# Fitting a nanobody to a helical site on an Escherichia coli DUF6270 protein

Nonpolar side chains gain from being buried, whereas charged ones pay for losing water unless they find a partner. The largely helical site on this DUF6270 domain-containing protein from Escherichia coli mixes the two, so a binder must cover hydrocarbon without stranding the charges beside it. All structures and outcomes here are computed, and none has been tested experimentally.

Target sequence: MLKRGCAETEAIFFEKAVCFCEKINNLFPGVLVVIHEARYSDYYLENGNIQKFSEERRFLNALTNARLNIYYELLKEKIKNSISIRLDEQYVVSCKEHKWGLSPFHYINDYYVEFINKLNTISIK

Starting nanobody: QVQLQESGGGLVQPGGSLRLSCAASGSVDSGYVWGWYRQAPGKQREPVAISLPSGSTAYAEPVKGRFTISRDNAQNKVYLQMNSLKPEDTAVYYCWLYHLLTGRESWGQGTQVTVSS

Predicted starting complex, target first:
């Protein structure tokens, strides 16, 4: 049960996030901010096969991803000079053999390669 | 504080259908996740279905394709359409509200669903 301090913590976070965005806009008006819209994966690759995380993990992912999306939308709304990178679902797959272990956000190598490719495309423009 | 009241439970034969309803009293804004949990005798309470503010849904594997969650934001209600019911679906079903930003949780008192010949 996630009751203690949650409402207060979220209110403080939004206050500070708005303040942070305004500071970025004022101090760095010519800087393009890239928002990486990462999300938790429901699947992982193990020995060439796609596996599902547990049902419990996948339900938690749905809640976490919904909360993250609220944060991403706030940033996109409040940062005047921004662009988002949100990779296609095919890349949103975790790697069992990831150097930091299995986690819903420890992706397969192709995820990181594609992110860099998209980032380089933005830099050329 | 939001209060929840379930209805629509009962006794049904295998292969039958039931539609659960849950009405919320109080203020329910766009940040709430609606859900259904269930608890079978001797088992832990488990998630069945959730409806996210975006309109996206998620289901436990045993109920995929058979159960459908839907919400009516105008009437502050959530529904669970339960088709092709099996004896394994026998449980007390609980309505659940969860606020994504504050973490506030509300639970209904539960409605019994019994699937038996």
């Amino acid at each position: 049960m996630l009751k203690r301090g949650c409402a207060e913590t979220e209110a403080i976070f939004f206050e500070k996030a708005v303040c942070f965005c305004e500071k970025i806009n004022n101090l760095f008006p010519g800087v393009l901010v890239v928002i990486h819209e990462a999300r938790y994966s429901d699947y992982y690759l193990e020995n060439g096969n796609i596996q599902k995380f547990s049902e419990e993990r996948r339900f938690l992912n749905a809640l976490t991803n919904a909360r993250l999306n609220i944060y991403y939308e706030l940033l996109k709304e409040k940062i005047k000079n921004s662009i988002s990178i949100r990779l296609d679902e095919q890349y949103v797959v975790s790697c069992k053999e990831h150097k930091w272990g299995l986690s819903p956000f420890h992706y397969i190598n192709d995820y990181y390669v594609e992110f860099i490719n998209k980032l380089n495309t933005i830099s050329i423009k | 504080q939001v209060q929840l009241q379930e209805s629509g439970g009962g006794l049904v034969q295998p292969g039958g259908s039931l539609r659960l309803s849950c009405a919320a009293s109080g203020s329910v804004d766009s940040g709430y996740v609606w859900g259904w949990y269930r608890q079978a005798p001797g088992k832990q309470r488990e998630p069945v279905a959730i409806s996210l503010p975006s309109g996206s849904t998620a289901y436990a594997e045993p109920v995929k394709g058979r159960f459908t969650i839907s919400r009516d934001n105008a009437q502050n209600k959530v529904y669970l359409q339960m088709n092709s019911l099996k004896p394994e679906d026998t449980a007390v079903y609980y309505c659940w509200l969860y606020h994504l930003l504050t973490g506030r949780e509300s639970w209904g008192q539960g409605t019994q669903v019994t699937v038996s010949s």

Numbering runs sequentially along each chain, not by an antibody scheme. Changes are always in the binder, and target residues are identified as such.

In the starting model, binder P47, I50 and A60 gather around target F59, while binder V33, W96, Y98 and L100 meet target L63. The CDR3 loop continues toward target I70 and E10, and framework residue E61 forms salt bridges with target K52 and R58.

## The CDR3 loop and its neighbors

Round 1 combines V33I, A58V, L101D and G103D, which in the prediction disfavor complex formation relative to the starting design. Binder L101 originally lies against target E10, F14 and I70. Aspartate would replace that hydrocarbon with a negative charge near a glutamate, a plausible cost. The variant has no reliable placement on the target, however, and any of its changes could be responsible.

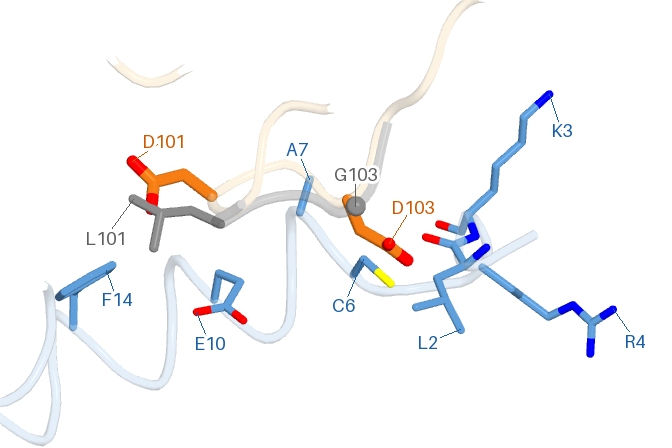
L101D and G103D, overlaid on the earlier pose near target C6, E10 and F14, with old side chains gray, new ones orange and target residues blue. In every panel, a dashed line is a polar contact in that particular model; a bond that most other predictions lack is treated as absent in the text.

Round 2 builds L52E, L100W, L101A and G103A into the starting design, giving a weaker predicted binder. Binder L52 normally rests on target A66, and L100 spans target L63, A66 and I70. Glutamate adds charge to this nonpolar surface, tryptophan demands more room, and alanine at 101 reaches less far. With the binding mode uncertain, these remain possible explanations.

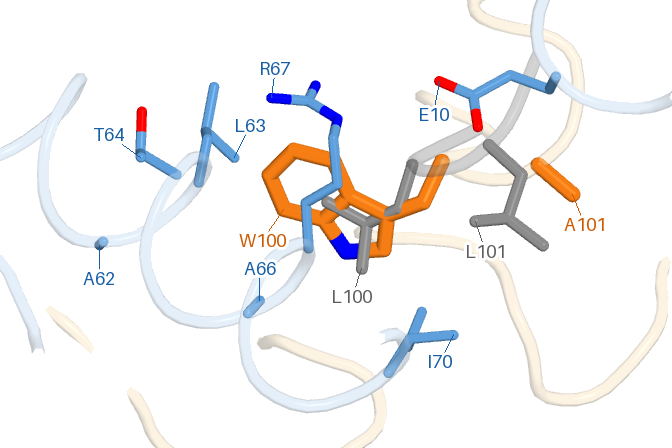
L100W and L101A, overlaid on the earlier pose near target E10, L63, A66 and I70.

In round 3, the binder bearing L101Y, T102Y, G103M and E105D is predicted to underperform the best design so far. Binder T102 sits against target A7, beside the contacts of L101, while G103 and E105 have no lasting contact. Adjacent tyrosines may crowd the loop, but the model offers no dependable complex in which to check.

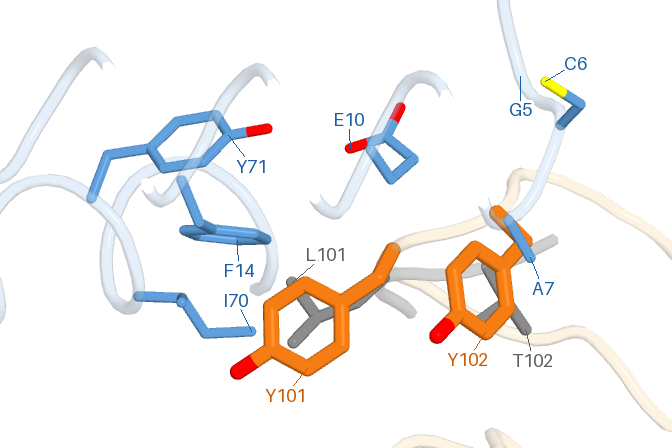
T102Y and L101Y beside target A7, E10, F14 and I70.

Round 4 evaluates L101A alone, and this binder is expected to bind more weakly than the starting design. A methyl group can hardly cover the surface that leucine reaches on target E10, F14 and I70, and the variant finds no convincing position. Because the change is isolated, it suggests that position 101 needs some nonpolar bulk.

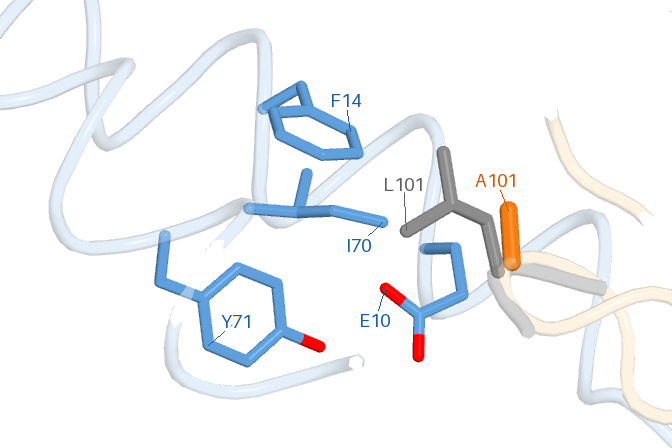
L101A, overlaid on the earlier pose near target E10, F14 and I70.

Round 5 introduces A58H, Y59K, L100N and G103D, which together are modelled as disfavoring the complex. Binder A58 and Y59 only graze target F59, whereas L100 both packs against the helix and hydrogen-bonds through its backbone to target R67. Asparagine could keep a backbone bond but would offer a polar amide to nonpolar neighbors. The new contacts cannot be established.

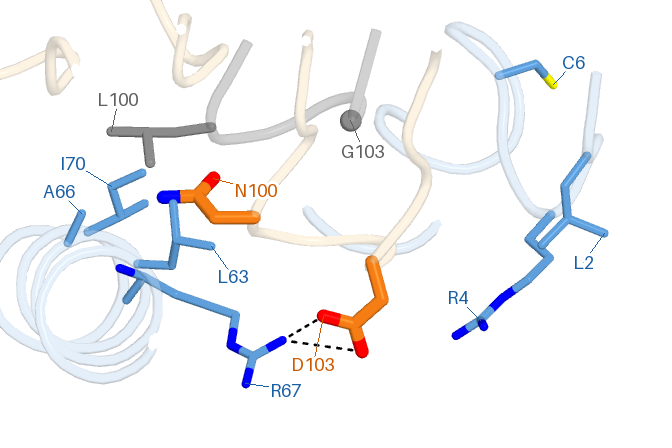
L100N and G103D near target C6, L63, R67 and I70.

The round 6 variant, built with L52Y, L100V, T102I and G103F, is a weaker predicted binder than the best design so far. All the incoming residues are largely hydrophobic, so hydrophobicity alone appears insufficient. Valine may fall short of the span from target L63 to I70, and tyrosine may be too large over target A66, though no trustworthy arrangement emerges.

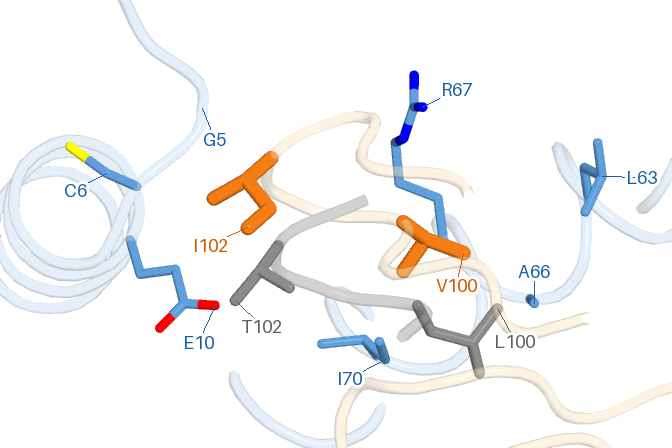
L100V and T102I near target C6, L63, A66 and I70.

Bearing L52K, Y98E, L100F and G103R, the round 7 binder underperforms the starting design in the calculation. Binder Y98 lays its ring on target L63 and hydrogen-bonds to target R67. Glutamate might pair with that arginine, but it gives up the ring, while lysine brings charge toward target A66. The complex is too uncertain to separate these effects.

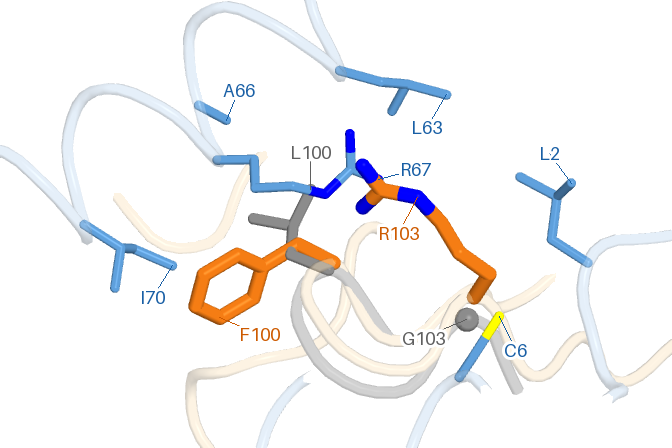
L100F and G103R, overlaid on the earlier pose near target C6, L63, R67 and I70.

Round 8 evaluates I50V, Y59I, Y98T and G103Y, and predicted binding is weaker than for the best design so far. Valine shortens the side chain touching target F59, and threonine removes the ring over target L63. Again, no placement is credible. Every combination so far also replaces binder G103, whose flexibility may help the loop turn, but that change is never tested alone.

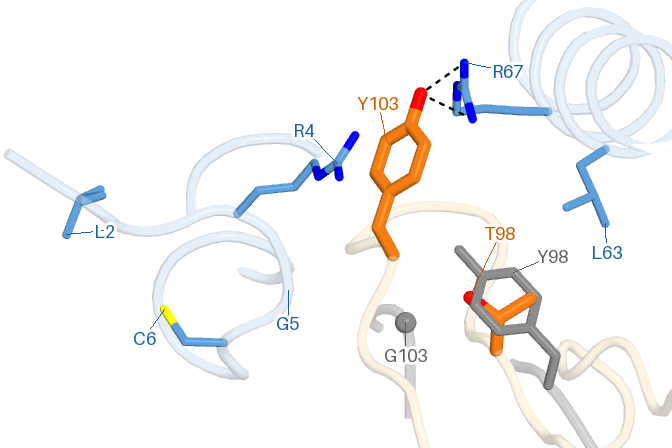
G103Y and Y98T near target R4, C6, L63 and R67.

Round 9 makes the change L101I, which is predicted to favor complex formation relative to the starting design. Isoleucine keeps the contacts with target F14 and I70 and meets target F13 in place of E10. Its size matches leucine, but it branches closer to the backbone, which apparently directs it toward more nonpolar company. Together with L101A, this suggests that both size and shape matter. L101I is carried forward.

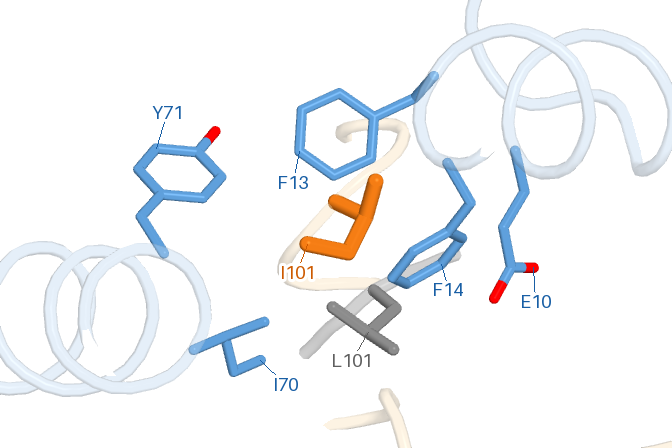
L101I among target E10, F13, F14 and I70.

## The surface around target L63 and A66

In round 10, L52M is built into the L101I design and gives a far weaker predicted binder. Leucine at this position rests on target A66, while the methionine variant cannot be placed with confidence. A longer, more flexible chain may fit less well, but one modest contact does not explain so large a loss.

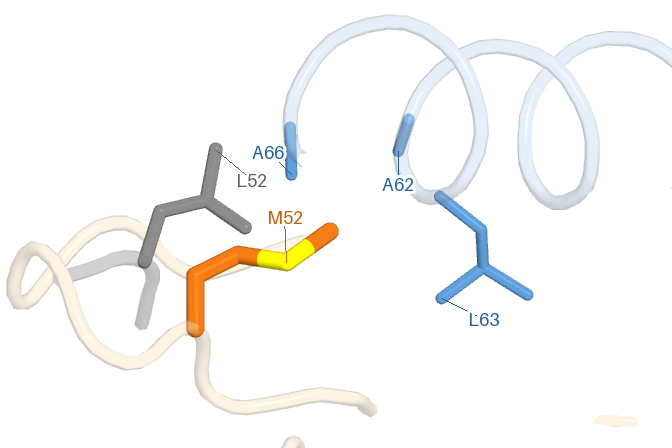
L52M near target A62, L63 and A66.

The round 11 binder, bearing W96L, is predicted to underperform the best design so far by a wide margin. Tryptophan presents a broad, flat face to target L63. Leucine stays nonpolar but is much smaller, and the model no longer settles on a complex. The ring may both cover the target leucine and support the base of CDR3.

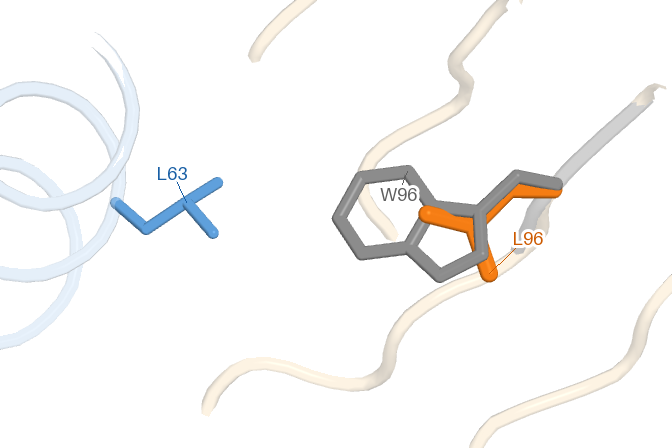
W96L, overlaid on the earlier pose near target L63.

Round 12 evaluates L100Q, and this binder is expected to bind far more weakly than the L101I design. Glutamine is of similar size but would put an amide against target L63, A66 and I70, whose side chains cannot hydrogen-bond. Its actual position is unresolved. The result fits a need for nonpolar packing here, and the earlier combinations with tryptophan, valine or phenylalanine hint that shape also counts.

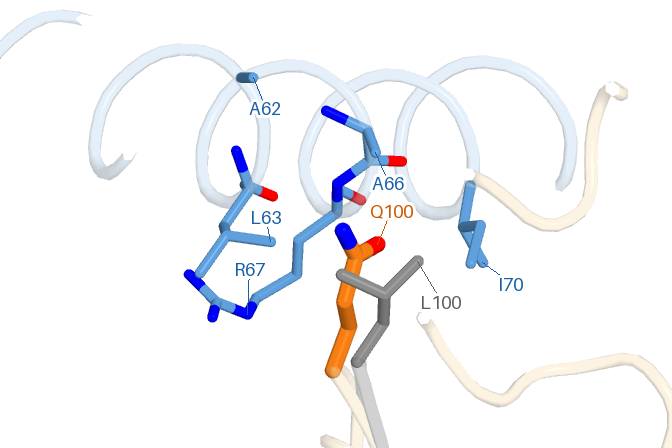
L100Q, overlaid on the earlier pose near target L63, A66, R67 and I70.

Round 13 introduces Y98F, which is computed to strongly disfavor the complex relative to the best design so far. Phenylalanine retains a ring that could cover target L63, but lacks the hydroxyl available to target R67. Losing that hydrogen bond is a reasonable explanation, although the variant yields no firm structure to confirm it.

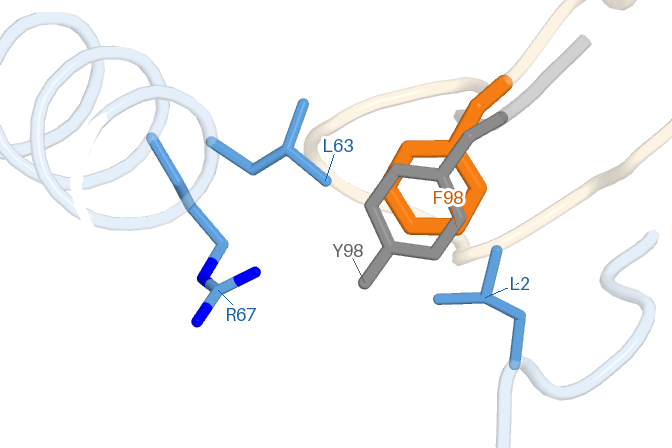
Y98F near target L63 and R67.

The V33L variant of round 14, built from the L101I design, is a much weaker predicted binder. Valine in CDR1 shares target L63 with several CDR3 side chains, so an extra carbon and different branching may crowd the group. No clash can be demonstrated, because the docking is uncertain.

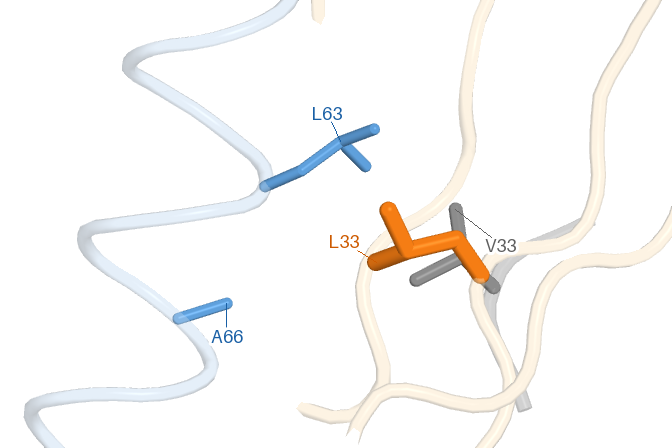
V33L, overlaid on the earlier pose near target L63 and A66.

In round 15, the binder bearing V33I, L52V, L100V and R104L falls far below the best design so far in predicted binding. The first three changes reshape the packing on target L63, A66 and I70, and the fourth replaces an arginine now touching target C6. Such conservative aliphatic swaps may add up to a poor fit, but no reliable complex shows which matters.

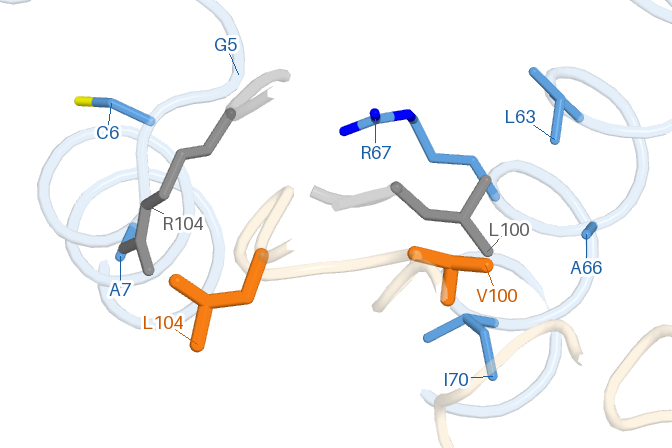
L100V and R104L near target C6, L63, A66 and I70.

## CDR1 and the rim of the interface

Round 16 evaluates G31Y, and this binder is expected to bind far more strongly than the L101I design. Glycine makes no persistent contact, whereas tyrosine reaches target E10, F14 and I70, the region that binder I101 also covers. The ring probably buries surface left open before, without sacrificing an existing side chain. G31Y joins L101I in the best design so far.

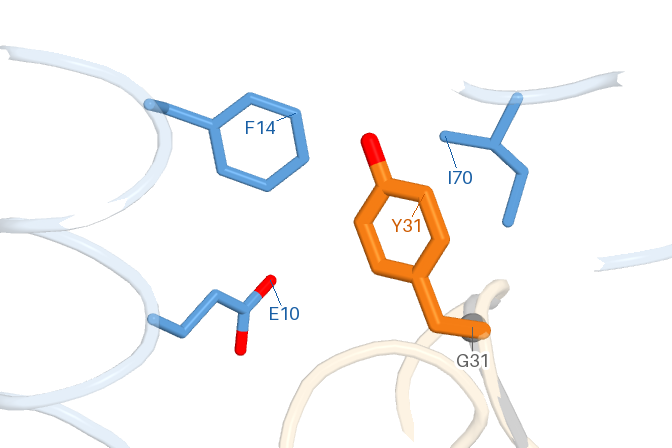
G31Y beside target E10, F14 and I70.

Round 17 adds D29T, T57I, A58K and E105Q, which together are predicted to favor complex formation relative to the best design so far. Binder D29 places a negative charge near target E10, while threonine hydrogen-bonds to that glutamate and packs against it. Where binder A58 merely brushes target F59, lysine packs on target F59 and R58 and forms a salt bridge with target D42, at the price of approaching the arginine's positive charge. Positions 57 and 105 stay out of steady contact before and after.

The neighbors adjust too. Binder Y31 moves from target F14 to F13, and binder H99 and L100 gain packing on target C6 and R67, respectively. Binder L52 leaves target A66, and binder I101 loses a contact with target E10. Better charge matching is a likely contributor, but no single change can take the credit. All four are kept.

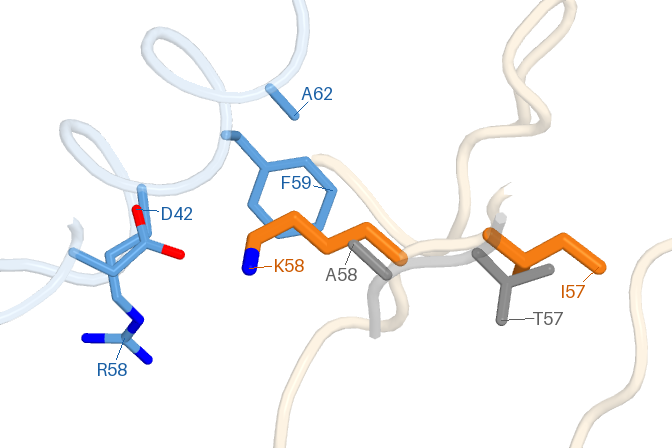
A58K and T57I near target D42, R58, F59 and A62.

## The assembled interface

The best design overall carries D29T, G31Y, T57I, A58K, L101I and E105Q. Its modelled interface is confident, and it is predicted to bind far better than the starting nanobody.

Final sequence: QVQLQESGGGLVQPGGSLRLSCAASGSVTSYYVWGWYRQAPGKQREPVAISLPSGSIKYAEPVKGRFTISRDNAQNKVYLQMNSLKPEDTAVYYCWLYHLITGRQSWGQGTQVTVSS

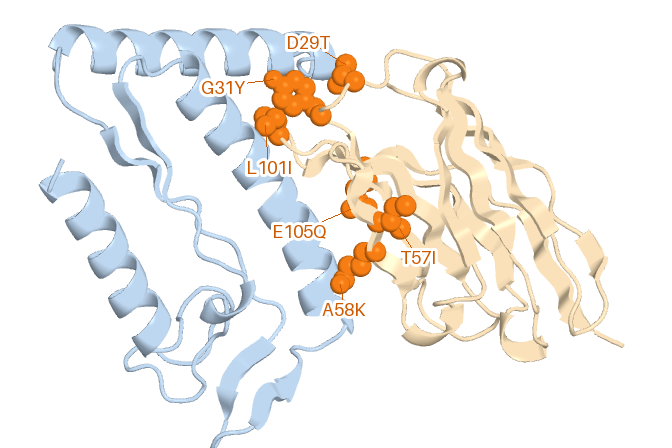
The whole final complex, with the target pale blue, the binder pale orange and side chains that differ from the start as orange spheres.

## What the target wants from a binder

The predictions favor closely fitted nonpolar cover along the target's helices. Target L63 is served by binder V33, W96, Y98 and L100, with L100 extending to target A66 and I70. Around target F13 and I70, the favored residues are isoleucine at binder position 101 and tyrosine at 31, which supplies the largest gain from a single change. Binder P47, I50 and A60 enclose target F59, though none is tested alone.

At the rim, the models favor complementary polar groups: neutral T29 and H99 hydrogen-bonding to target E10, binder K58 paired with target D42, and binder E61 paired with target K52 and R58. These assignments rest on contacts and a combined change, so they are less certain.

The predictions argue against shrinking binder positions 96 or 101, making 100 polar, or enlarging 33. They also favor keeping binder L52 and the hydroxyl of Y98, although neither the contact with target A66 nor the hydrogen bond to target R67 persists in the final model. On this surface, a chemically similar side chain is not a safe substitute.